Target, a YgjP-like metallopeptidase domain-containing protein from Pseudomonadota: MHRIRLGDEEVPYLLRRSPRRRTIGLRIDQSGLTVSVPTRAPQRAWETVLREKSGWVLDKLEEMRARSIPDISWRDGELLPFLGGPIELLVERGTPRARPALGDGQLRVALPDPTDTSALQTRVVQWYRREALTFFQHRVEFYARQLDVSVSRLGLSSARTRWGSCTSGGNIRLNWRLIKAPPAVIDYVVVHELAHLIELNHSPSFWKIVAQLCPDYTALRTLLREHAAHYHRF

Starting design, an 81-residue minibinder: MSDSPNNGNIAPSLRPFREAKSEEQAAALLRQQYSPETLKVIKRQIEERYNPLKEYADVSPSIKKNAEFYKRALEFFKKLL

In silico complex, binder last:
């Protein structure tokens, strides 16, 4: 199995050599990226093609991953990601007096009609957003202190095209869905956005700051990309 | 990512621990359902869930409760094996 960096991501691929081929071909399906090359093609030849087509490759891989992920049924017993592992929905008939609560690996939600999937989803998302803001605020404060930077405001985002943003004024937004990822992945995104308060561009100096706080950032970034569709299921 | 016997989902494997009348009953149910080798895999999965969470237990009551649950489960599975 081969790997290549496309943009900011490490992409695994299967290499196939064929004596009947005259050109380099790219195929993307549910099993991933396959690169088919002439028998004597040099590695730099297909790496050049991959880099030239990196946008298409990355978009297609994300599309294929999203198609392979089952829809959420929004019922009792459903497993949802939280901080890198599953939690189980426990849906009970009752008045929704108390907010949903996590205990014993289960997120307890009370509804007058347990089959009302819209109401269930609304209650679950509200819980996720509250947990996300609490966790992100803690981690942003922790890393902001280490970098000796000031954050003007932290807020949540629902954007599907990015996990975080930082304005020149020090306003940080983090996608609430990020709370589904392992804490180390969340920390990487937090550090990435805080580093923009020091280095606006993704220069070598920017990545030096990120690497000092998150030495495993390349692997964490890859993990986030590979699971992004899973985290966006709701 | 692993080819685990429960497909990475430890929640059903923890039901006897969560719901049995006693630890002895939970142990009996788990040994009936799983081989010793499989129970070792489940214990590792519990540990892999617990270790990242324990570092963040003081961040929120939800995380604390969840970490404490996995800690109790891990201690139970250590005795089981």
């Amino acid at each position: 199995m081969h790997r290549i960096r496309l943009g900011d991501e490490e992409v695994p691929y299967l290499l196939r050599r064929s004596p009947r081929r005259r050109t380099i071909g790219l195929r993307i399906d549910q099993s991933g990226l396959t690169v088919s090359v002439p028998t004597r093609a040099p590695q730099r030849a297909w790496e050049t093609v991959l880099r030239e087509k990196s946008g298409w490759v990355l978009d297609k891989l994300e599309e294929m991953r999203a198609r392979s992920i089952p829809d959420i049924s929004w019922r009792d017993g459903e497993l949802l990601p939280f901080l890198g592992g599953p939690i189980e929905l426990l849906v009970e008939r009752g008045t929704p007096r108390a907010r949903p609560a996590l205990g014993d690996g289960q997120l307890r939600v009370a509804l007058p009609d347990p089959t009302d999937t819209s109401a269930l989803q609304t209650r679950v998302v509200q819980w996720y957003r509250r947990e996300a803001l609490t966790f992100f605020q803690h981690r942003v404060e922790f890393y902001a202190r280490q970098l000796d930077v000031s954050v003007s405001r932290l807020g949540l985002s629902s954007a599907r095209t990015r996990w975080g943003s930082c304005t020149s004024g020090g306003n940080i937004r983090l996608n609430w869905r990020l709370i589904k990822a392992p804490p180390a992945v969340i920390d990487y995104v937090v550090v990435h956005e805080l580093a923009h308060l020091i280095e606006l561009n993704h220069s070598p100096s920017f990545w030096k700051i990120v690497a000092q706080l998150c030495p495993d950032y390349t692997a964490l970034r890859t993990l986030l990309r590979e699971h992004a569709a899973h985290y966006h299921r709701f | 990512m692993s080819d685990s016997p429960n497909n990475g989902n430890i929640a059903p494997s923890l039901r006897p621990f969560r719901e049995a009348k006693s630890e002895e009953q939970a142990a009996a149910l788990l040994r009936q359902q799983y081989s010793p080798e499989t129970l070792k895999v489940i214990k590792r999965q519990i540990e892999e869930r617990y270790n990242p969470l324990k570092e963040y237990a003081d961040v929120s009551p939800s995380i604390k409760k969840n970490a404490e649950f996995y800690k109790r489960a891990l201690e139970f599975f250590k005795k089981l094996l």

The site on the target includes a strand-and-loop stretch from L79 to E88, a neighboring turn from L102 to Q106, a helical face running from E131 to R139, and P183 on another helix. The binder meets it mainly with helices 1, 3 and 4. Every structure and binding effect here is a computational prediction, not a measurement. Each mutant is made from, and compared with, the incumbent, the best design so far.

Problem: With R15K, Y56F and Y70F, is the binder predicted to attach better?

Solution: No, about as before. In binder helix 1, position 15 loses its salt bridge to target E88. In helix 3, F56 still packs against target F135, R139 and P183 but lacks the hydroxyl that bonded to D187. In helix 4, F70 picks up target G105. The losses may be minor or offset.

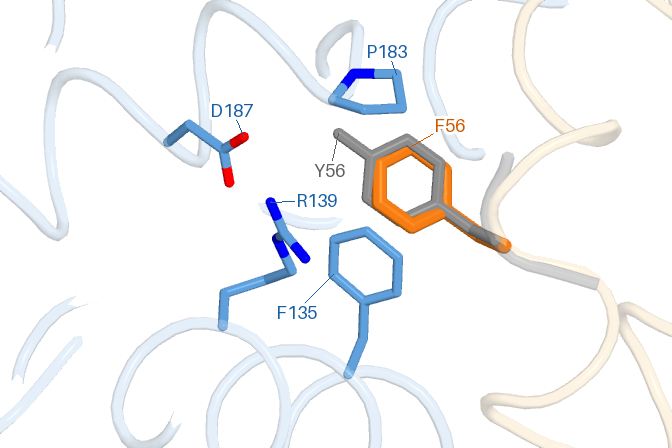
Y56F beside target F135, R139, P183 and D187, with the old side chain gray, the new one orange and target residues blue. These views use one predicted model apiece and draw its polar contacts as dashes; only those that persist from model to model count as bonds in the text.

Problem: Would ordering V59K give a better predicted binder?

Solution: No, a far worse one. Binder V59, in helix 3, rests on target T134, F135 and H138. With lysine, the model cannot place the binder reliably. A positive charge probably suits this largely nonpolar patch poorly, especially with target R139 nearby.

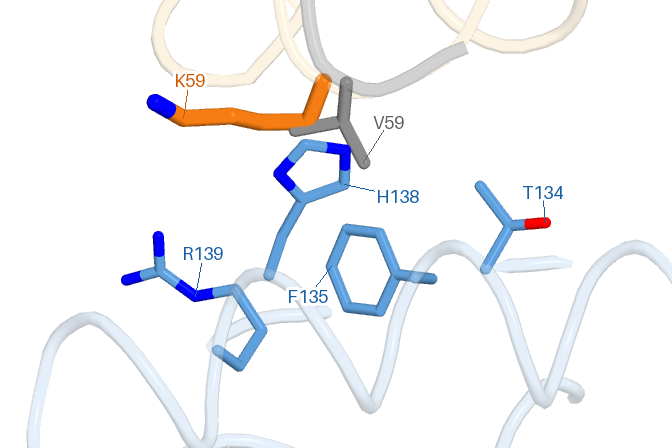
V59K with target T134, F135, H138 and R139.

Problem: Good or bad for predicted binding: S62T?

Solution: Neither. In binder helix 4, threonine keeps serine's contact with target L102 and hydrogen bond to E131, and adds packing on F82 and E131. Binder S60 loses its own bond to E131, perhaps cancelling any gain.

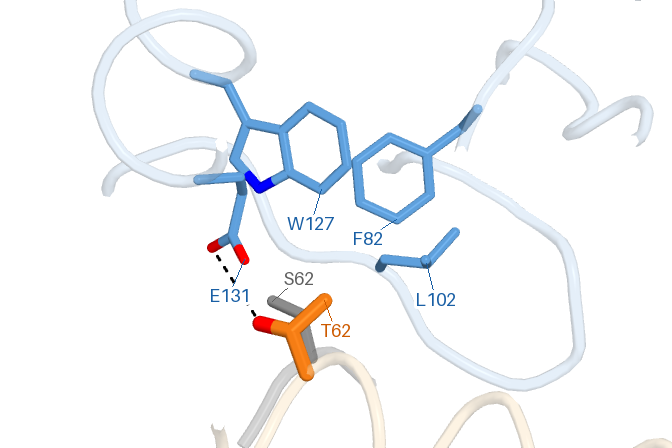
S62T with target F82, L102, W127 and E131.

Problem: Is S60F predicted to strengthen or weaken binding?

Solution: To weaken it greatly. This binder loop position trades its hydrogen bond to target E131 for packing on T134, F135 and H138, while binder V59 loses F135. S62T sheds the same bond harmlessly, so a bulky ring intruding on V59's patch is the likelier cause.

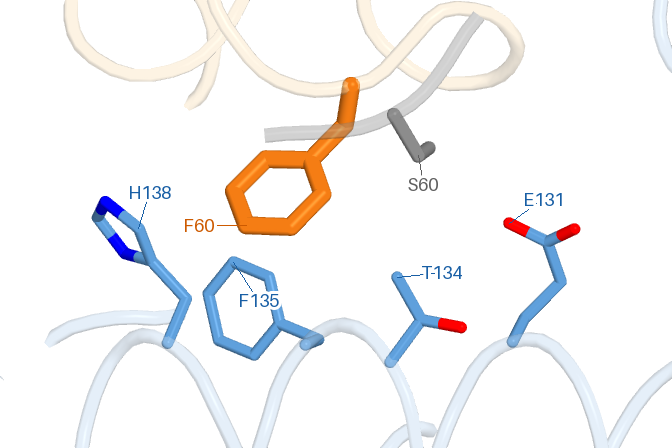
S60F with target E131, T134, F135 and H138.

Problem: Should F69V be considered a downgrade?

Solution: Yes, a predicted downgrade. From binder helix 4, phenylalanine covers target D104 and G105, whereas valine reaches only D104. Glycine leaves its backbone exposed, and a broad ring probably covers that surface better.

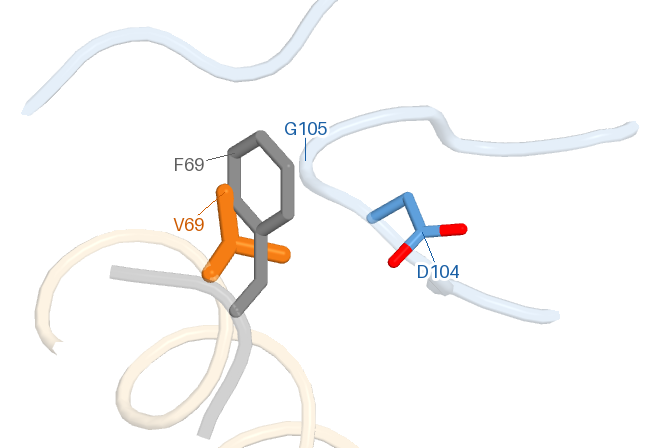
F69V with target D104 and G105.

Problem: After R49F, is the binder predicted to attach better?

Solution: Yes, better, and this mutant becomes the incumbent. In binder helix 3, arginine hydrogen-bonds to the backbone of target F82 and L83 and touches G85. Phenylalanine instead lies across G84, G85 and P86. Binder Y56 also gains contact with target H138 and a hydrogen bond to R139, and binder I63 reaches F82. The benefit may come from this wider settling as much as from the ring.

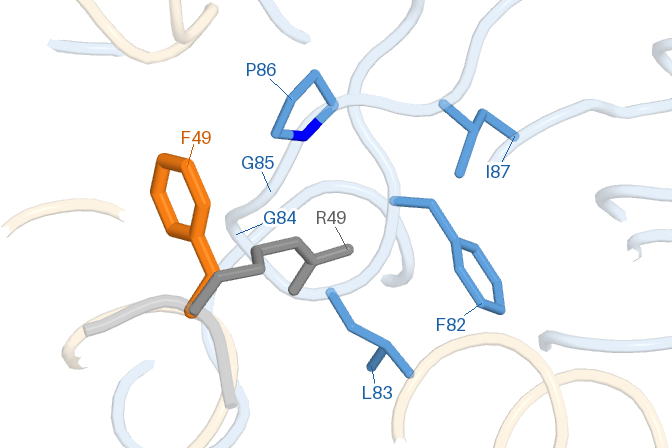
R49F with the target stretch from F82 to I87.

Problem: Would ordering N66R give a better predicted binder?

Solution: No, a worse one. In binder helix 4, asparagine simply rests on target L102. Arginine keeps that contact and bonds to the backbone of F82 and G85, but the binder shifts, and its Y56 and I63 lose the contacts they have just gained. The new bonds apparently do not repay that displacement.

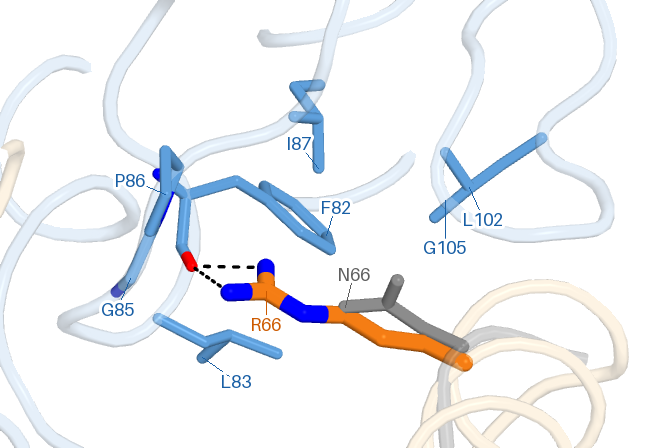
N66R with target F82, G85, L102 and their neighbors.

Problem: Good or bad for predicted binding: S13E, V59Y and R72Q together?

Solution: Neither. Binder Y59 keeps target F135 and H138, leaves T134 and hydrogen-bonds to R139, while binder Y56 loses H138. Q72, in helix 4, gives up the salt bridge to target D104. Position 13, in helix 1, goes from marginal contact to none that persists. Gains and losses may balance.

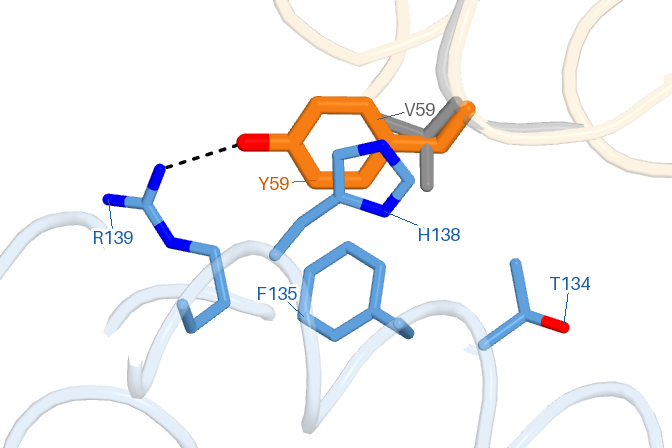
V59Y with target T134, F135, H138 and R139.

Problem: Is the N7F, P16I, Y56F mutant predicted to strengthen or weaken binding?

Solution: To strengthen it, making this the incumbent. In binder helix 1, N7 has no lasting contact, but F7 packs against target P81, G85 and P86, a nonpolar surface suited to a ring. Position 16 has no lasting contact either way. F56 keeps its packing and loses the hydrogen bond to target R139. The new F7 contacts are a plausible cause, though no substitution is isolated.

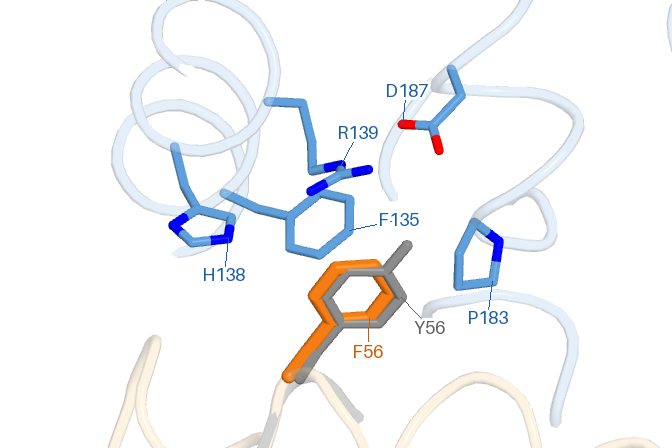
Y56F with target F135, H138, R139, P183 and D187.

Problem: Should R15D, F69L and R72K together be considered a downgrade?

Solution: Yes, a predicted downgrade. Binder D15 replaces a salt bridge to target E88 with a nearby like charge. L69 misses target G105, as valine does, and K72 loses the salt bridge to D104. Earlier mutants tolerate losing either bridge, so repulsion and the missing ring are the stronger suspects.

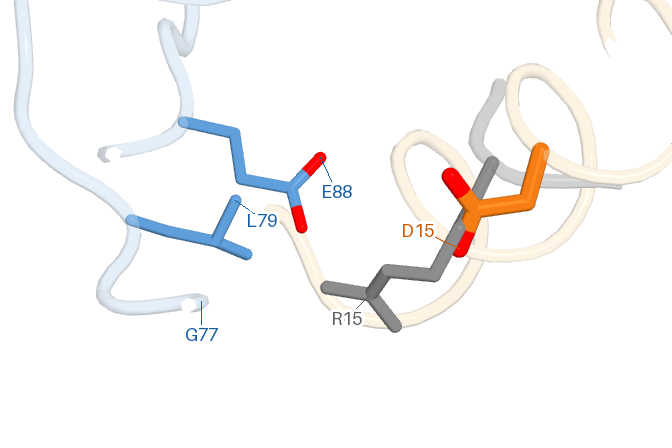
R15D with target G77, L79 and E88.

Problem: With I10L, F49Y and P52I, is the binder predicted to attach better?

Solution: Yes, better, and this is the new incumbent. Binder Y49 packs on target L83, G84 and G85 and hydrogen-bonds to the backbone of F82, L83 and G85, combining a ring with a polar tip. L10 stays on target P86, joined by binder A11, and I52 stays on P183. Removing proline may also steady helix 3. The credit cannot be divided.

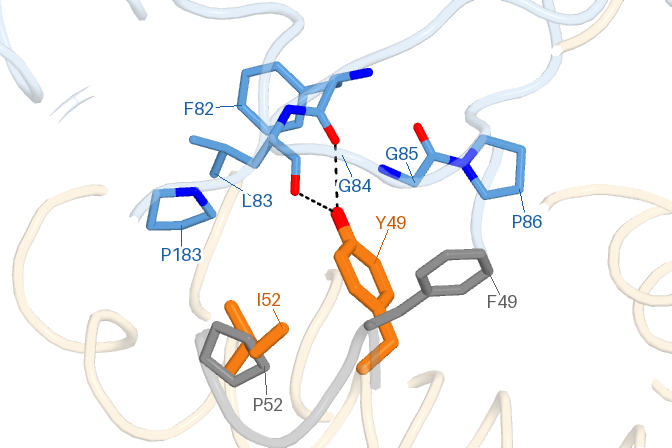
F49Y and P52I with target F82 through P86 and P183.

Problem: Would ordering M1H, L29R and K79R give a better predicted binder?

Solution: No, an equivalent one. These binder positions, at the N-terminus and in helices 2 and 4, hold no lasting contact with the target before or after, which probably explains the indifference.

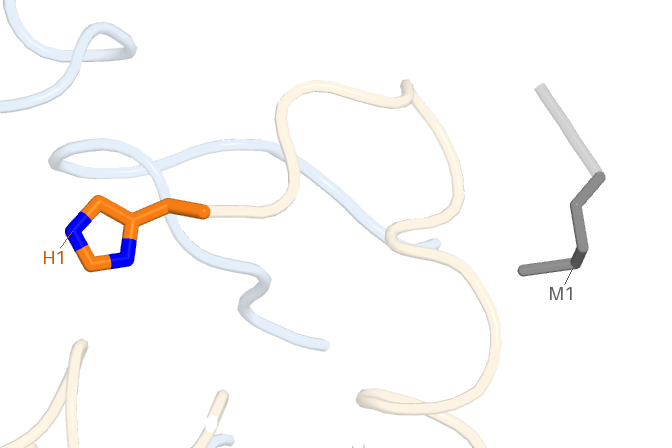
M1H, with the old binder overlaid on the new pose and no target residue near enough to draw.

Problem: Good or bad for predicted binding: I63F, K65F and Y70R together?

Solution: Very bad. All sit in binder helix 4. F63 meets target F82, L83 and F135 just as isoleucine does, position 65 remains marginal, and R70 bonds to the backbone of target P86. Binder Y49 loses its bond to G85. Crowding at 63 is possible, but the contacts do not explain so large a drop.

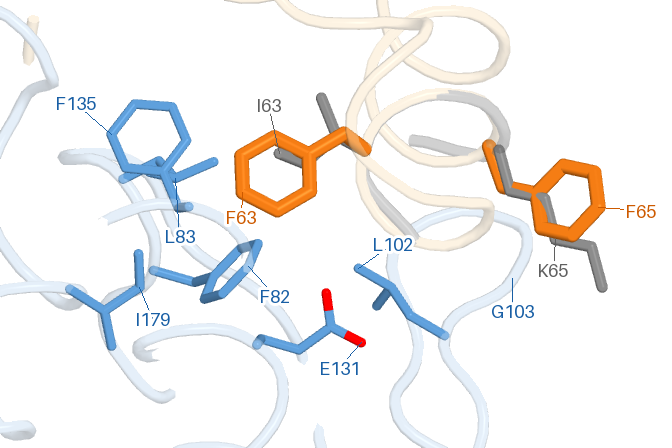
I63F and K65F with target F82, L83, L102, F135 and their neighbors.

Problem: Is the S2N, Y49K, K65A mutant predicted to strengthen or weaken binding?

Solution: Neither; predicted binding stays about the same. Binder K49 exchanges tyrosine's packing and bonds for a hydrogen bond to the backbone of target G84, while positions 2 and 65 contribute little or no contact. Tyrosine appears dispensable here.

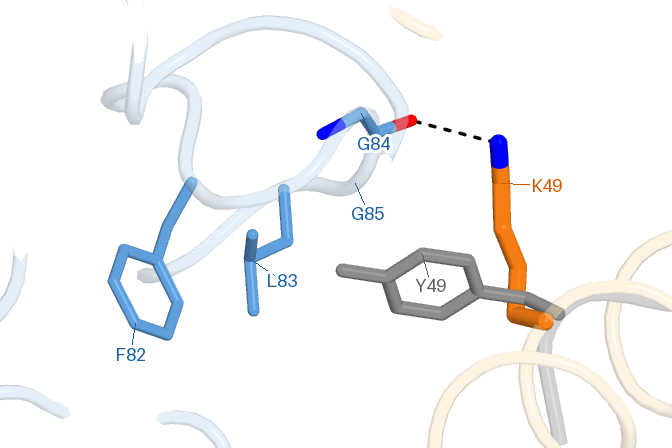
Y49K with target F82, L83, G84 and G85.

Problem: Should S2R, R18Y and V59R together be considered a downgrade?

Solution: Yes, a large predicted downgrade, with a different pose. In binder helix 1, Y18 loses arginine's salt bridge to target E88 and its hold on D104 and Q106. R59 abandons valine's patch for target L102, D104, G105 and E131. Position 2 stays uninvolved. The result echoes V59K, though losing R18 may matter too.

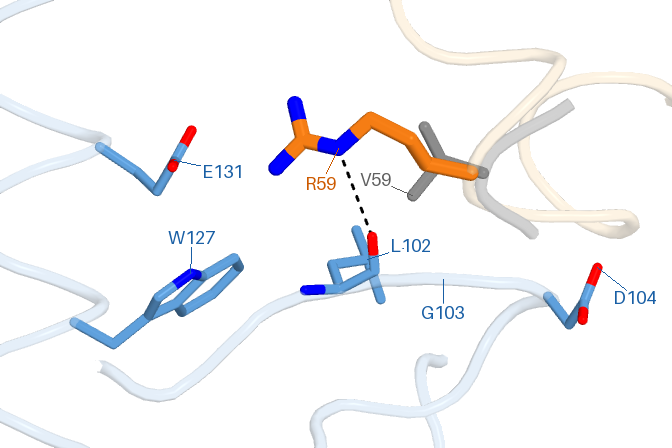
V59R with target L102, G103, D104, W127 and E131, the old binder overlaid on the new pose.

Problem: With F7N, Y49R and F56Y, is the binder predicted to attach better?

Solution: No, about as before. All restore starting residues. Binder N7 loses the ring's packing, R49 keeps a backbone bond to target L83 and contact with G85, and Y56 lacks H138. The contacts do not explain why this costs nothing evident. The retained L10, I16 and I52 may matter more than their contacts suggest.

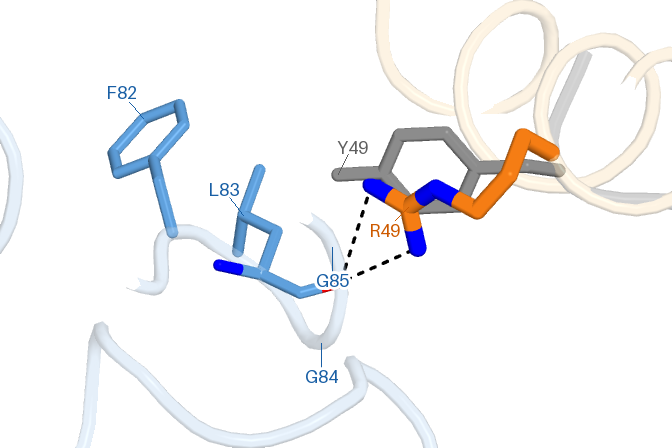
Y49R with target F82, L83, G84 and G85.

Problem: Would ordering V59M give a better predicted binder?

Solution: No, an equivalent one. Binder M59 keeps target F135 and H138 and exchanges T134 for R139. Like tyrosine, it suggests that larger side chains fit here when uncharged.

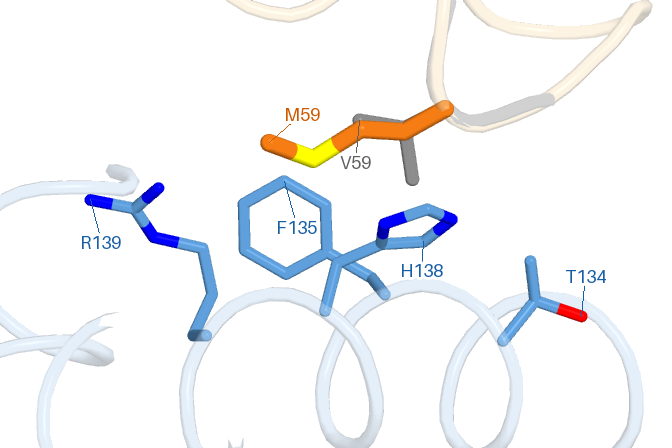
V59M with target T134, F135, H138 and R139.

The best design carries N7F, I10L, P16I, R49Y, P52I and Y56F. Its modelled interface is confident, and it is predicted to bind far better than the start.

Final design: MSDSPNFGNLAPSLRIFREAKSEEQAAALLRQQYSPETLKVIKRQIEEYYNILKEFADVSPSIKKNAEFYKRALEFFKKLL

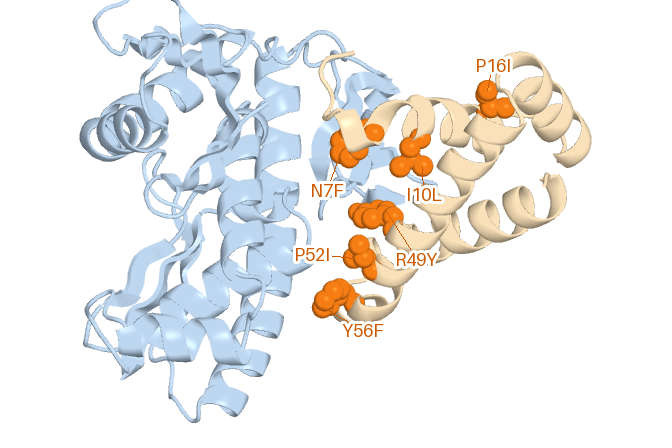
The final complex, target pale blue and binder pale orange, with side chains that differ from the start as orange spheres.

The predictions favor nonpolar packing around target F135, supplied by an aromatic residue at binder 56, an uncharged one at 59 and isoleucine at 63, with a small polar residue at 60 and serine or threonine at 62 facing E131. They favor phenylalanine at 69 over target D104 and G105, and keeping R18 near E88 and D104. Along target P81 to P86, the best design uses F7, L10 and Y49, though position 7 also accepts asparagine, and 49 lysine or arginine, in the combinations tried. I52 covers target P183.

The predictions disfavor positive charge at binder 59, a bulky ring at 60, arginine at 66 and a small side chain at 69. Less certainly, they argue against an acid at 15 facing target E88 and a ring at 63.